Fitting a nanobody to ribosomal protein eS24

Let's begin with the surface our nanobody covers. The target is the small ribosomal subunit protein eS24 from Nanoarchaeota, and the site has two parts: a greasy patch where a loop meets a helix, and a neighboring sheet of charged, aromatic and aliphatic side chains. Nobody has measured binding here; every structure and outcome comes from a prediction.

Here is the target: MEINIINREKNELFNREELVVKIDHKNEATPKRDDIKSKVAAMVGKDDKLVVVRKIITEYGKQSSKAYINVYDDQNLLLKLEPKHILKRNKIIQ

And here is the starting nanobody: EVQLQESGGGLVQAGGSLRLSCAASGSTFSDYEFGWYRQAPGKQREVVAVINEVGITGYVDSVKGRFTISRDNAKNTVYLQMNSLKPEDTAVYYCNVKHIYYYFRDEWGKGTLVTVSS

The predicted pose of the binder on its target:
Amino acid sequence: MEINIINREKNELFNREELVVKIDHKNEATPKRDDIKSKVAAMVGKDDKLVVVRKIITEYGKQSSKAYINVYDDQNLLLKLEPKHILKRNKIIQ
Amino acid sequence: EVQLQESGGGLVQAGGSLRLSCAASGSTFSDYEFGWYRQAPGKQREVVAVINEVGITGYVDSVKGRFTISRDNAKNTVYLQMNSLKPEDTAVYYCNVKHIYYYFRDEWGKGTLVTVSS
């Protein structure tokens, strides 16, 4: 799969970056959250535990998807701001 | 796609209060983060306050202690309570979704005008 960052904004009030990424997965299975999370973490130079995949939307034809991602500098802030069900989906908590 | 409609603006004297409302429709309200923004004449739009889906808030320093953002998931509505208003708070106020899933064009509404007279 090929991932491109199509939008990247700093949220000063929550002190995080907010990304929209496009994922090209032509002739591949729909990408898994963990694979997106790890690849985006590498792209932005962050520990996986500082990256939260909020939502994945598969686009027309199921050959590409968009993912909405929050990136933090501080895991304590991440744990405070993100809802528990999102933390569980991202394997940050049990 | 979420549809947003601002209301509650008006003319008020300095020191007064107003409560703005942002009615949301067309999507699951409780899954969204929201923000209030404002644009004064001749200035760029600026963020005023944000609220996430669990009710944690953030404010720009110029409004801390005077403005309160809140949400009512049962009414699909976001509020901005504005107290101790100053003439420099005069602006058109907008609400928007912080993480919009579909972003095709500028999705800002018409806003609601707040005028604070001295």
């Amino acid at each position: 799969m090929e991932i491109n960052i199509i939008n990247r904004e700093k949220n000063e009030l929550f002190n995080r970056e907010e990304l929209v990424v496009k994922i090209d997965h032509k002739n591949e299975a729909t990408p898994k959250r963990d694979d997106i999370k790890s690849k985006v973490a590498a792209m932005v130079g962050k520990d996986d535990k500082l990256v939260v995949v909020r939502k994945i939307i598969t686009e027309y034809g199921k050959q590409s998807s968009k993912a909405y991602i929050n990136v933090y500098d501080d895991q304590n802030l991440l744990l405070k701001l993100e809802p528990k069900h999102i933390l569980k989906r991202n394997k940050i908590i049990q | 796609e979420v549809q947003l409609q601002e209301s509650g603006g008006g003319l008020v004297q300095a020191g007064g209060s107003l409560r703005l409302s942002c009615a949301a429709s067309g999507s699951t309200f409780s899954d969204y983060e929201f923000g209030w923004y404002r644009q004064a004449p001749g200035k760029q739009r600026e963020v005023v306050a944000v609220i996430n889906e669990v009710g944690i808030t953030g404010y720009v320093d110029s409004v801390k202690g005077r403005f309160t953002i809140s949400r009512d998931n049962a009414k699909n509505t976001v509020y901005l309570q504005m107290n101790s208003l100053k003439p420099e708070d005069t602006a058109v106020y907008y609400c928007n979704v912080k993480h919009i899933y579909y972003y095709f064009r500028d999705e800002w509404g018409k806003g609601t005008l707040v005028t604070v007279s001295s």

Numbering runs sequentially along each chain, with no antibody scheme. At the start, the binder's framework V47 and its CDR2 cover the greasy patch, around target L13, F14, L81 and P83. Binder E33 and E53 pair with target arginines, and CDR3 lies against the sheet. We compare each mutant with the baseline, the best design so far.

We start with Y102→F in CDR3, and the binder is predicted to bind about as before. The tyrosine only grazes target Y68, and phenylalanine finds no lasting partner, so the hydroxyl seems to matter little in this pose. Binder H99 also loses contact with target E18. We keep the starting design.

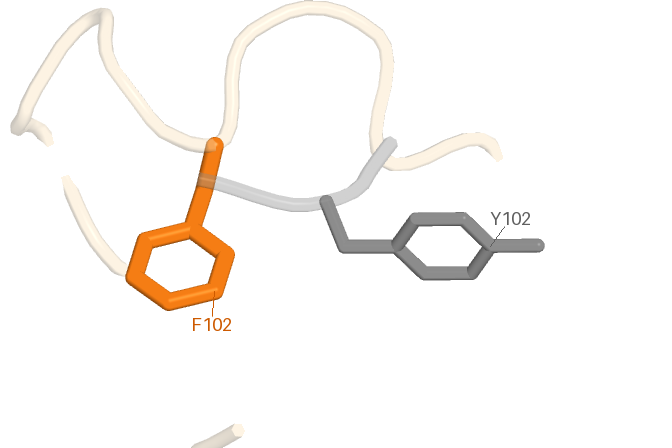
Y102→F, with the old binder laid onto the new pose and no target residue near enough to draw; in close-ups, old side chains are gray, new ones orange and target residues blue. Dashes in these pictures mark polar contacts in a single prediction; the discussion ignores those that don't recur across predictions.

As a result of I56→F in CDR2, predicted affinity is gained. Isoleucine rests against K80 and L81 of the target helix. The ring keeps both and also reaches target F14 and L77, plausibly covering more of the greasy patch. The pose shifts, costing binder E33 its salt bridge to target R54 and binder H99 its contact with target E18. This mutant becomes the baseline.

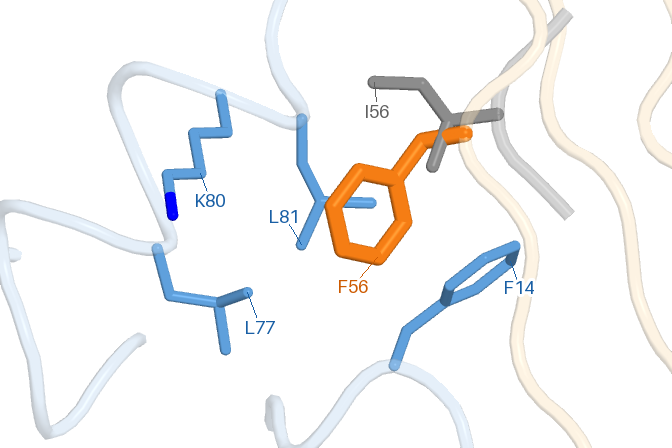
I56→F beside target F14, L77, K80 and L81.

Here's what V50→I and G58→P in CDR2, with I100→L in CDR3, do to this binder: they sharply lower predicted affinity. No reliable pose emerges. In the baseline, V50 sits against target L13 and F14, while G58 and I100 only skim the target. Extra bulk at 50 or a rigid proline might disturb CDR2, but we can't separate the three mutations, and we keep none.

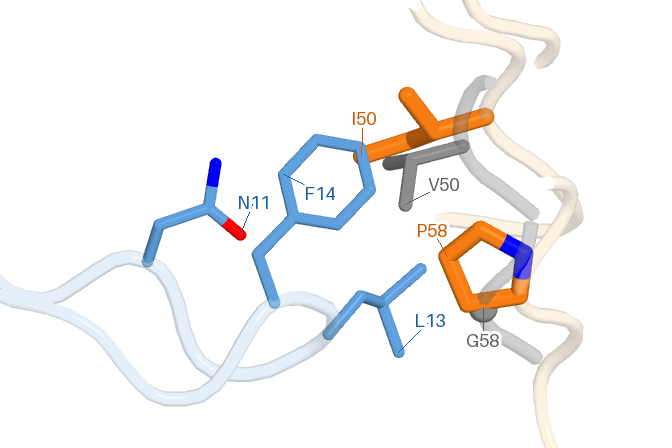
V50→I and G58→P with target N11, L13 and F14.

In the mutant combining V50→T, F56→W and, in CDR3, F104→G, the modelled interaction is weakened. Threonine still meets target L13 and F14, though it brings a hydroxyl into greasy surroundings. Tryptophan loses target L77, and position 104 trades a faint touch on target E9 for one on Y68. New contacts elsewhere, including a hydrogen bond from binder Y101 to target N70, don't compensate. The baseline stays.

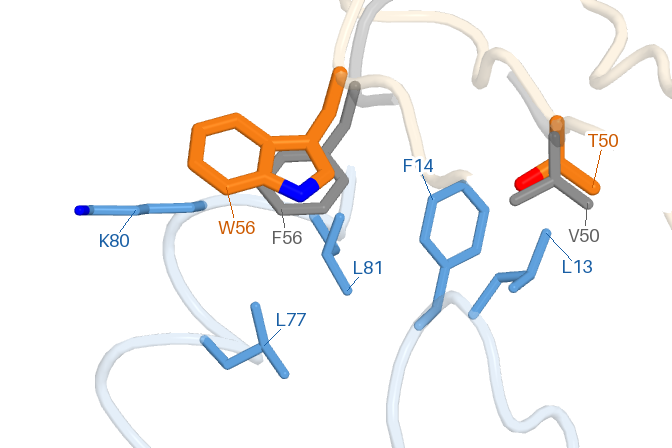
F56→W and V50→T with target L13, F14, L77, K80 and L81.

Computed affinity following F56→D turns out far lower, and the binder can't be placed with confidence. Target K80 might look like a partner for aspartate, but the phenylalanine also lies against target F14, L77 and L81. A short, charged side chain probably gives up water there for little return. We keep F56.

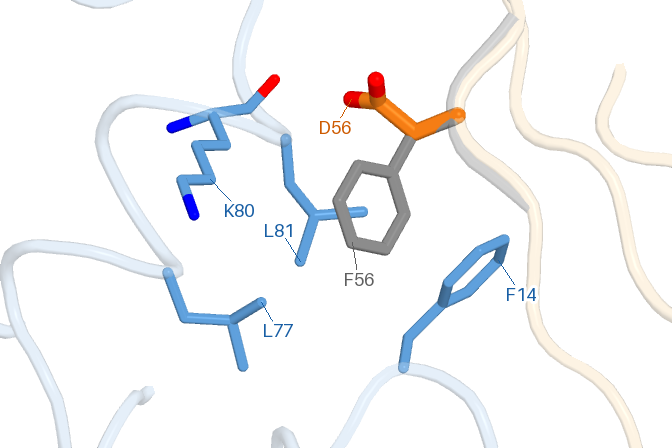
F56→D laid onto the earlier design's pose, with target F14, L77, K80 and L81.

I'd call F56→W, this time alone, a loser for predicted binding. Tryptophan holds on to target F14, L77 and L81 but lets go of K80, while binder Y103 settles against target Y68. Neither tryptophan mutant keeps all of phenylalanine's partners, which suggests the larger ring fits less well. Again F56 stays.

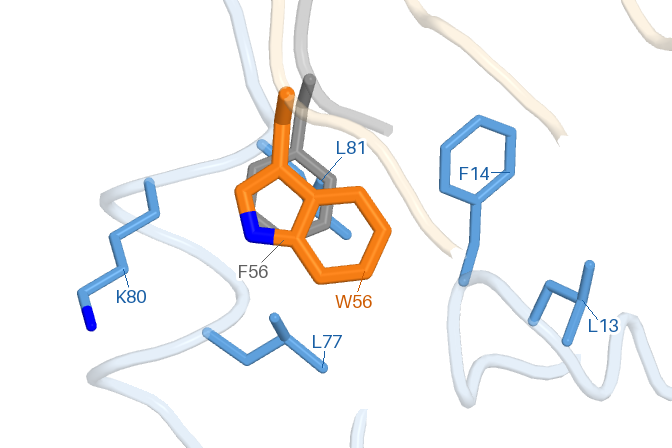
F56→W among target L13, F14, L77, K80 and L81.

Now take E33→Y in CDR1 with Y102→W and F104→Y; the binder is expected to bind less readily. Position 33 exchanges its salt bridge to target R16 for hydrogen bonds to R16 and R54 and contact with F14, and it no longer puts a like charge beside target E18. Binder W102 leans on target Y68, and Y104 has no steady partner. That sounds like a fair trade, so the contacts don't readily explain the result, although the lost salt bridge may matter. We drop all three.

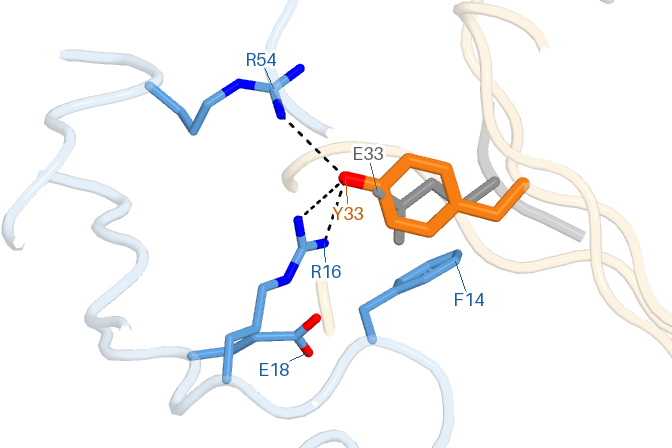
E33→Y with target F14, R16, E18 and R54.

As a result of E53→W in CDR2, with Y101→D and Y103→I in CDR3, a great deal of predicted affinity is lost, and no trustworthy pose remains. In the baseline, E53 forms a salt bridge with target R54, Y101 lies along target R54 and K55, and Y103 brushes target Y68. Changing two partners of R54 at once is a plausible cause, though neither is tested alone. The baseline stands.

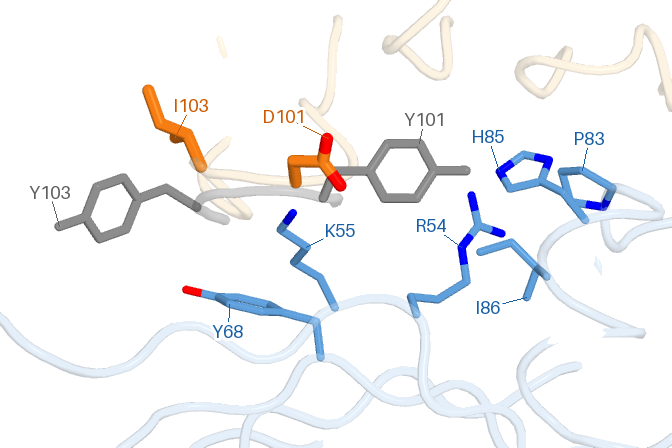
Y101→D and Y103→I laid onto the earlier design's pose, near target R54, K55, Y68 and H85.

Here's what G58→N does: it lowers modelled affinity. Glycine hardly reaches target L13, whereas asparagine makes a hydrogen bond to that residue's backbone, so the contacts alone don't account for the loss. Perhaps CDR2 benefits from glycine's small size or backbone freedom, which would also fit the proline mutant. We keep glycine.

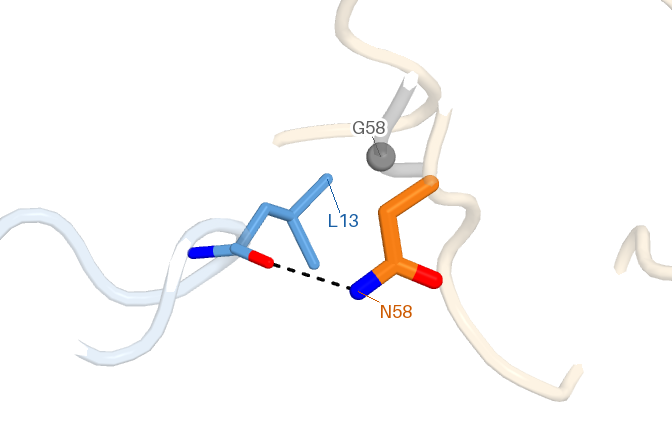
G58→N next to target L13.

In the mutant with N52→S in CDR2 and Y103→F and F104→E in CDR3, the predicted interaction is strengthened. Serine stays against target F14 but gives up asparagine's hydrogen bond to the backbone of target L81. Position 103 loses its light touch on target Y68. Position 104, which only skimmed target E9, now forms a salt bridge with target K66. Binder E33 and V54 also gain contact with target F14 and L81, respectively. The new charge pair is an attractive explanation, but the credit belongs to the set, and all three enter the baseline.

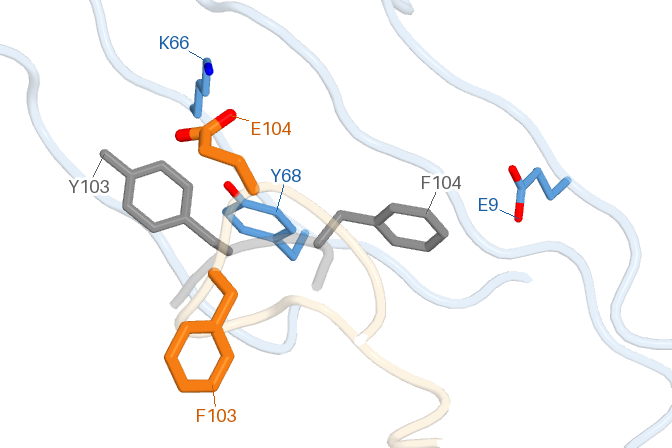
Y103→F and F104→E with target E9, K66 and Y68.

Predicted affinity following S52→D, I100→L and E104→I turns out much lower, with no dependable pose to inspect. This mutant puts a charge where serine meets target F14, reshapes a side chain that grazes target Y68, and removes the acid that pairs with target K66. Either change of charge could be costly. We carry none forward.

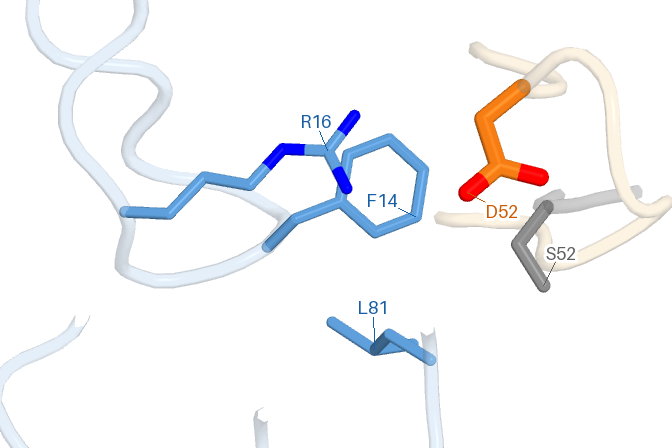
S52→D with target F14, R16 and L81.

I'd call S52→R a heavy loser for predicted binding. Again the complex has no convincing arrangement, and here a single mutation is responsible. Serine tucks against target F14, as asparagine does in earlier designs. Arginine is probably too long for that space, and it would bring positive charge near target R16 and R54. Serine stays.

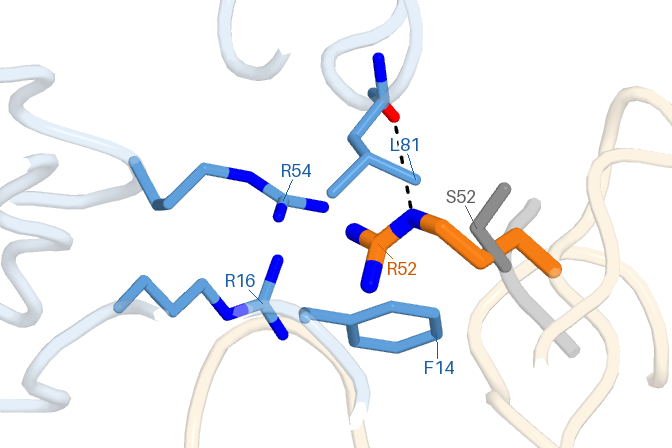
S52→R with target F14, R16, R54 and L81.

We revisit Y102→F on the current baseline, and the binder is expected to bind much as before. Neither ring has a steady hold on the target, which fits the neutral result. Binder I100 picks up contact with target E18 without evident benefit, and we keep the tyrosine.

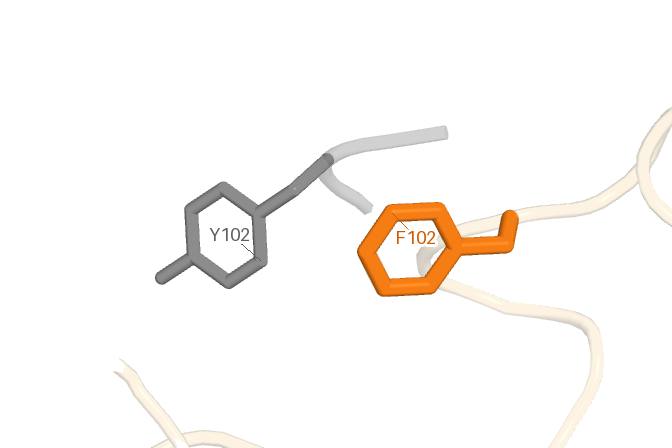
Y102→F, with the old binder laid onto the new pose and no target residue close enough to draw.

As a result of V54→I and F56→V in CDR2, together with I100→V, computed affinity is gained. Binder I54 keeps valine's contacts with target L81 and P83. V56 retains target K80 and L81 but gives up F14 and L77, and V100 now rests on target R54. Elsewhere in CDR3, K98 gains a salt bridge to target E18, and Y102 settles onto target I57 and Y68. Better seating on the sheet may outweigh the lost ring; we can't conclude that valine alone beats phenylalanine. This is our new baseline.

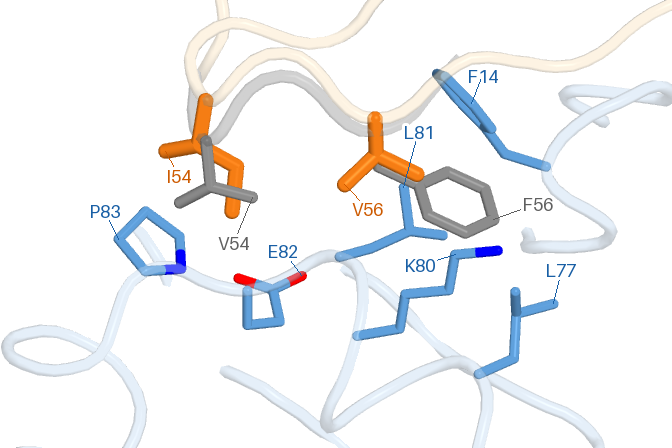
F56→V and V54→I with target F14, L77, K80, L81 and P83.

Here's what R105→I in CDR3 does: it raises predicted affinity. Neither side chain makes lasting contact with the target, so the effect is presumably indirect, perhaps through the way the loop sits. Binder Y101 gains contact with target R54 and a hydrogen bond to target H85, and binder Y102 gains a hydrogen bond to target K55. I105 joins the baseline.

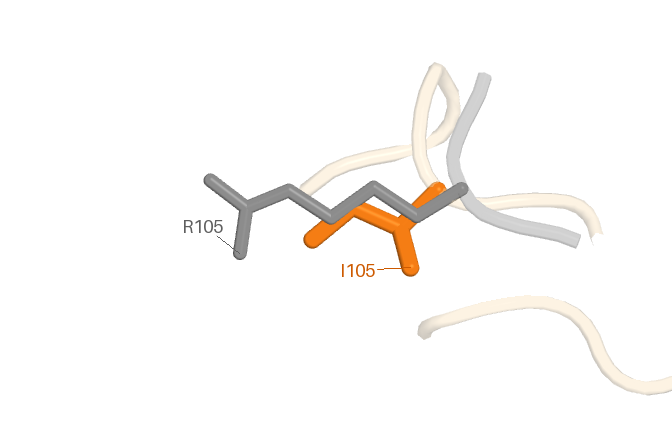
R105→I, with no target residue near enough to draw.

In the S52→A, V100→I and F103→T mutant, the modelled interaction is greatly weakened. Alanine still touches target F14, and I100 makes a backbone hydrogen bond to target R54. But F103 has by now settled across target E18, L19, V20, Y68 and I69, and threonine scarcely reaches that surface. The hydrogen bonds from binder Y101 and Y102 to target H85 and K55 also go, although binder E33 gains one to target N11. Losing the ring is my leading suspect, but it isn't tested alone. We keep the baseline.

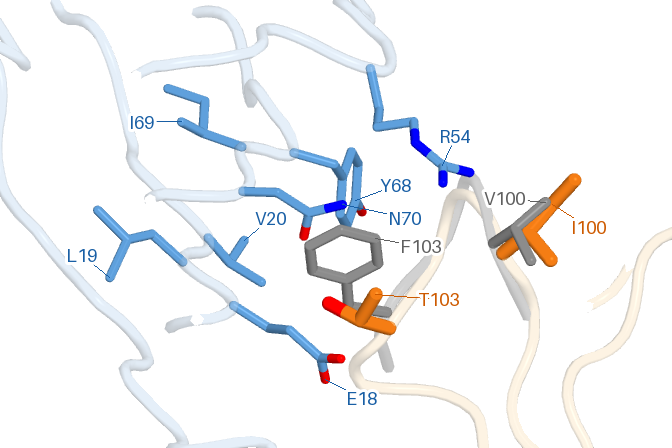
F103→T and V100→I with target E18, L19, V20, R54, Y68 and I69.

The best design overall therefore carries N52→S, V54→I, I56→V, I100→V, Y103→F, F104→E and R105→I. It is predicted to bind far better than the start, and its interface is modelled with confidence.

Here is its sequence: EVQLQESGGGLVQAGGSLRLSCAASGSTFSDYEFGWYRQAPGKQREVVAVISEIGVTGYVDSVKGRFTISRDNAKNTVYLQMNSLKPEDTAVYYCNVKHVYYFEIDEWGKGTLVTVSS

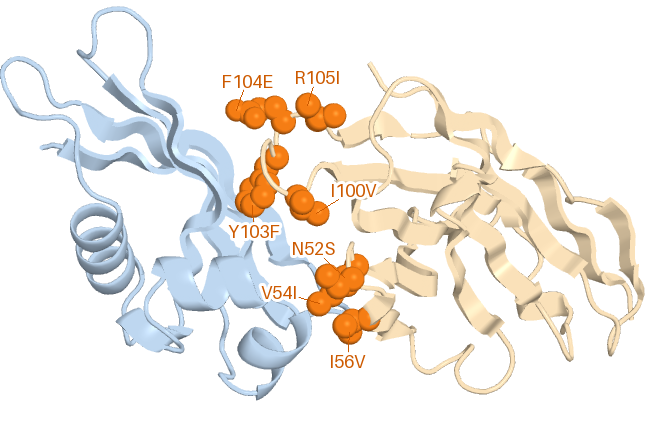
The whole final complex, with the target pale blue, the binder pale orange and side chains that differ from the start as orange spheres.

So what does this target want? On the greasy patch, the predictions favor hydrophobic binder side chains of moderate size: V47 and V50 against target L13, I54 and V56 against target L81, and a small, uncharged residue at 52 beside target F14. Phenylalanine also serves at 56.

On the sheet, they favor an aromatic CDR3, with Y101 along target R54 and K55, Y102 on I57 and Y68, and F103 across the surface around V20 and Y68. Complementary charges accompany these contacts: binder E33, E53 and E104 pair with target R16, R54 and K66, respectively, and binder K98 with target E9 and E18. Away from the contact surface, isoleucine is preferred to arginine at binder position 105.

As for what to avoid in the binder, the predictions argue against aspartate or tryptophan at 56, arginine at 52 and asparagine in place of G58. More tentatively, because those mutations come in groups, they argue against stripping out the paired glutamates or the rings at 101 and 103.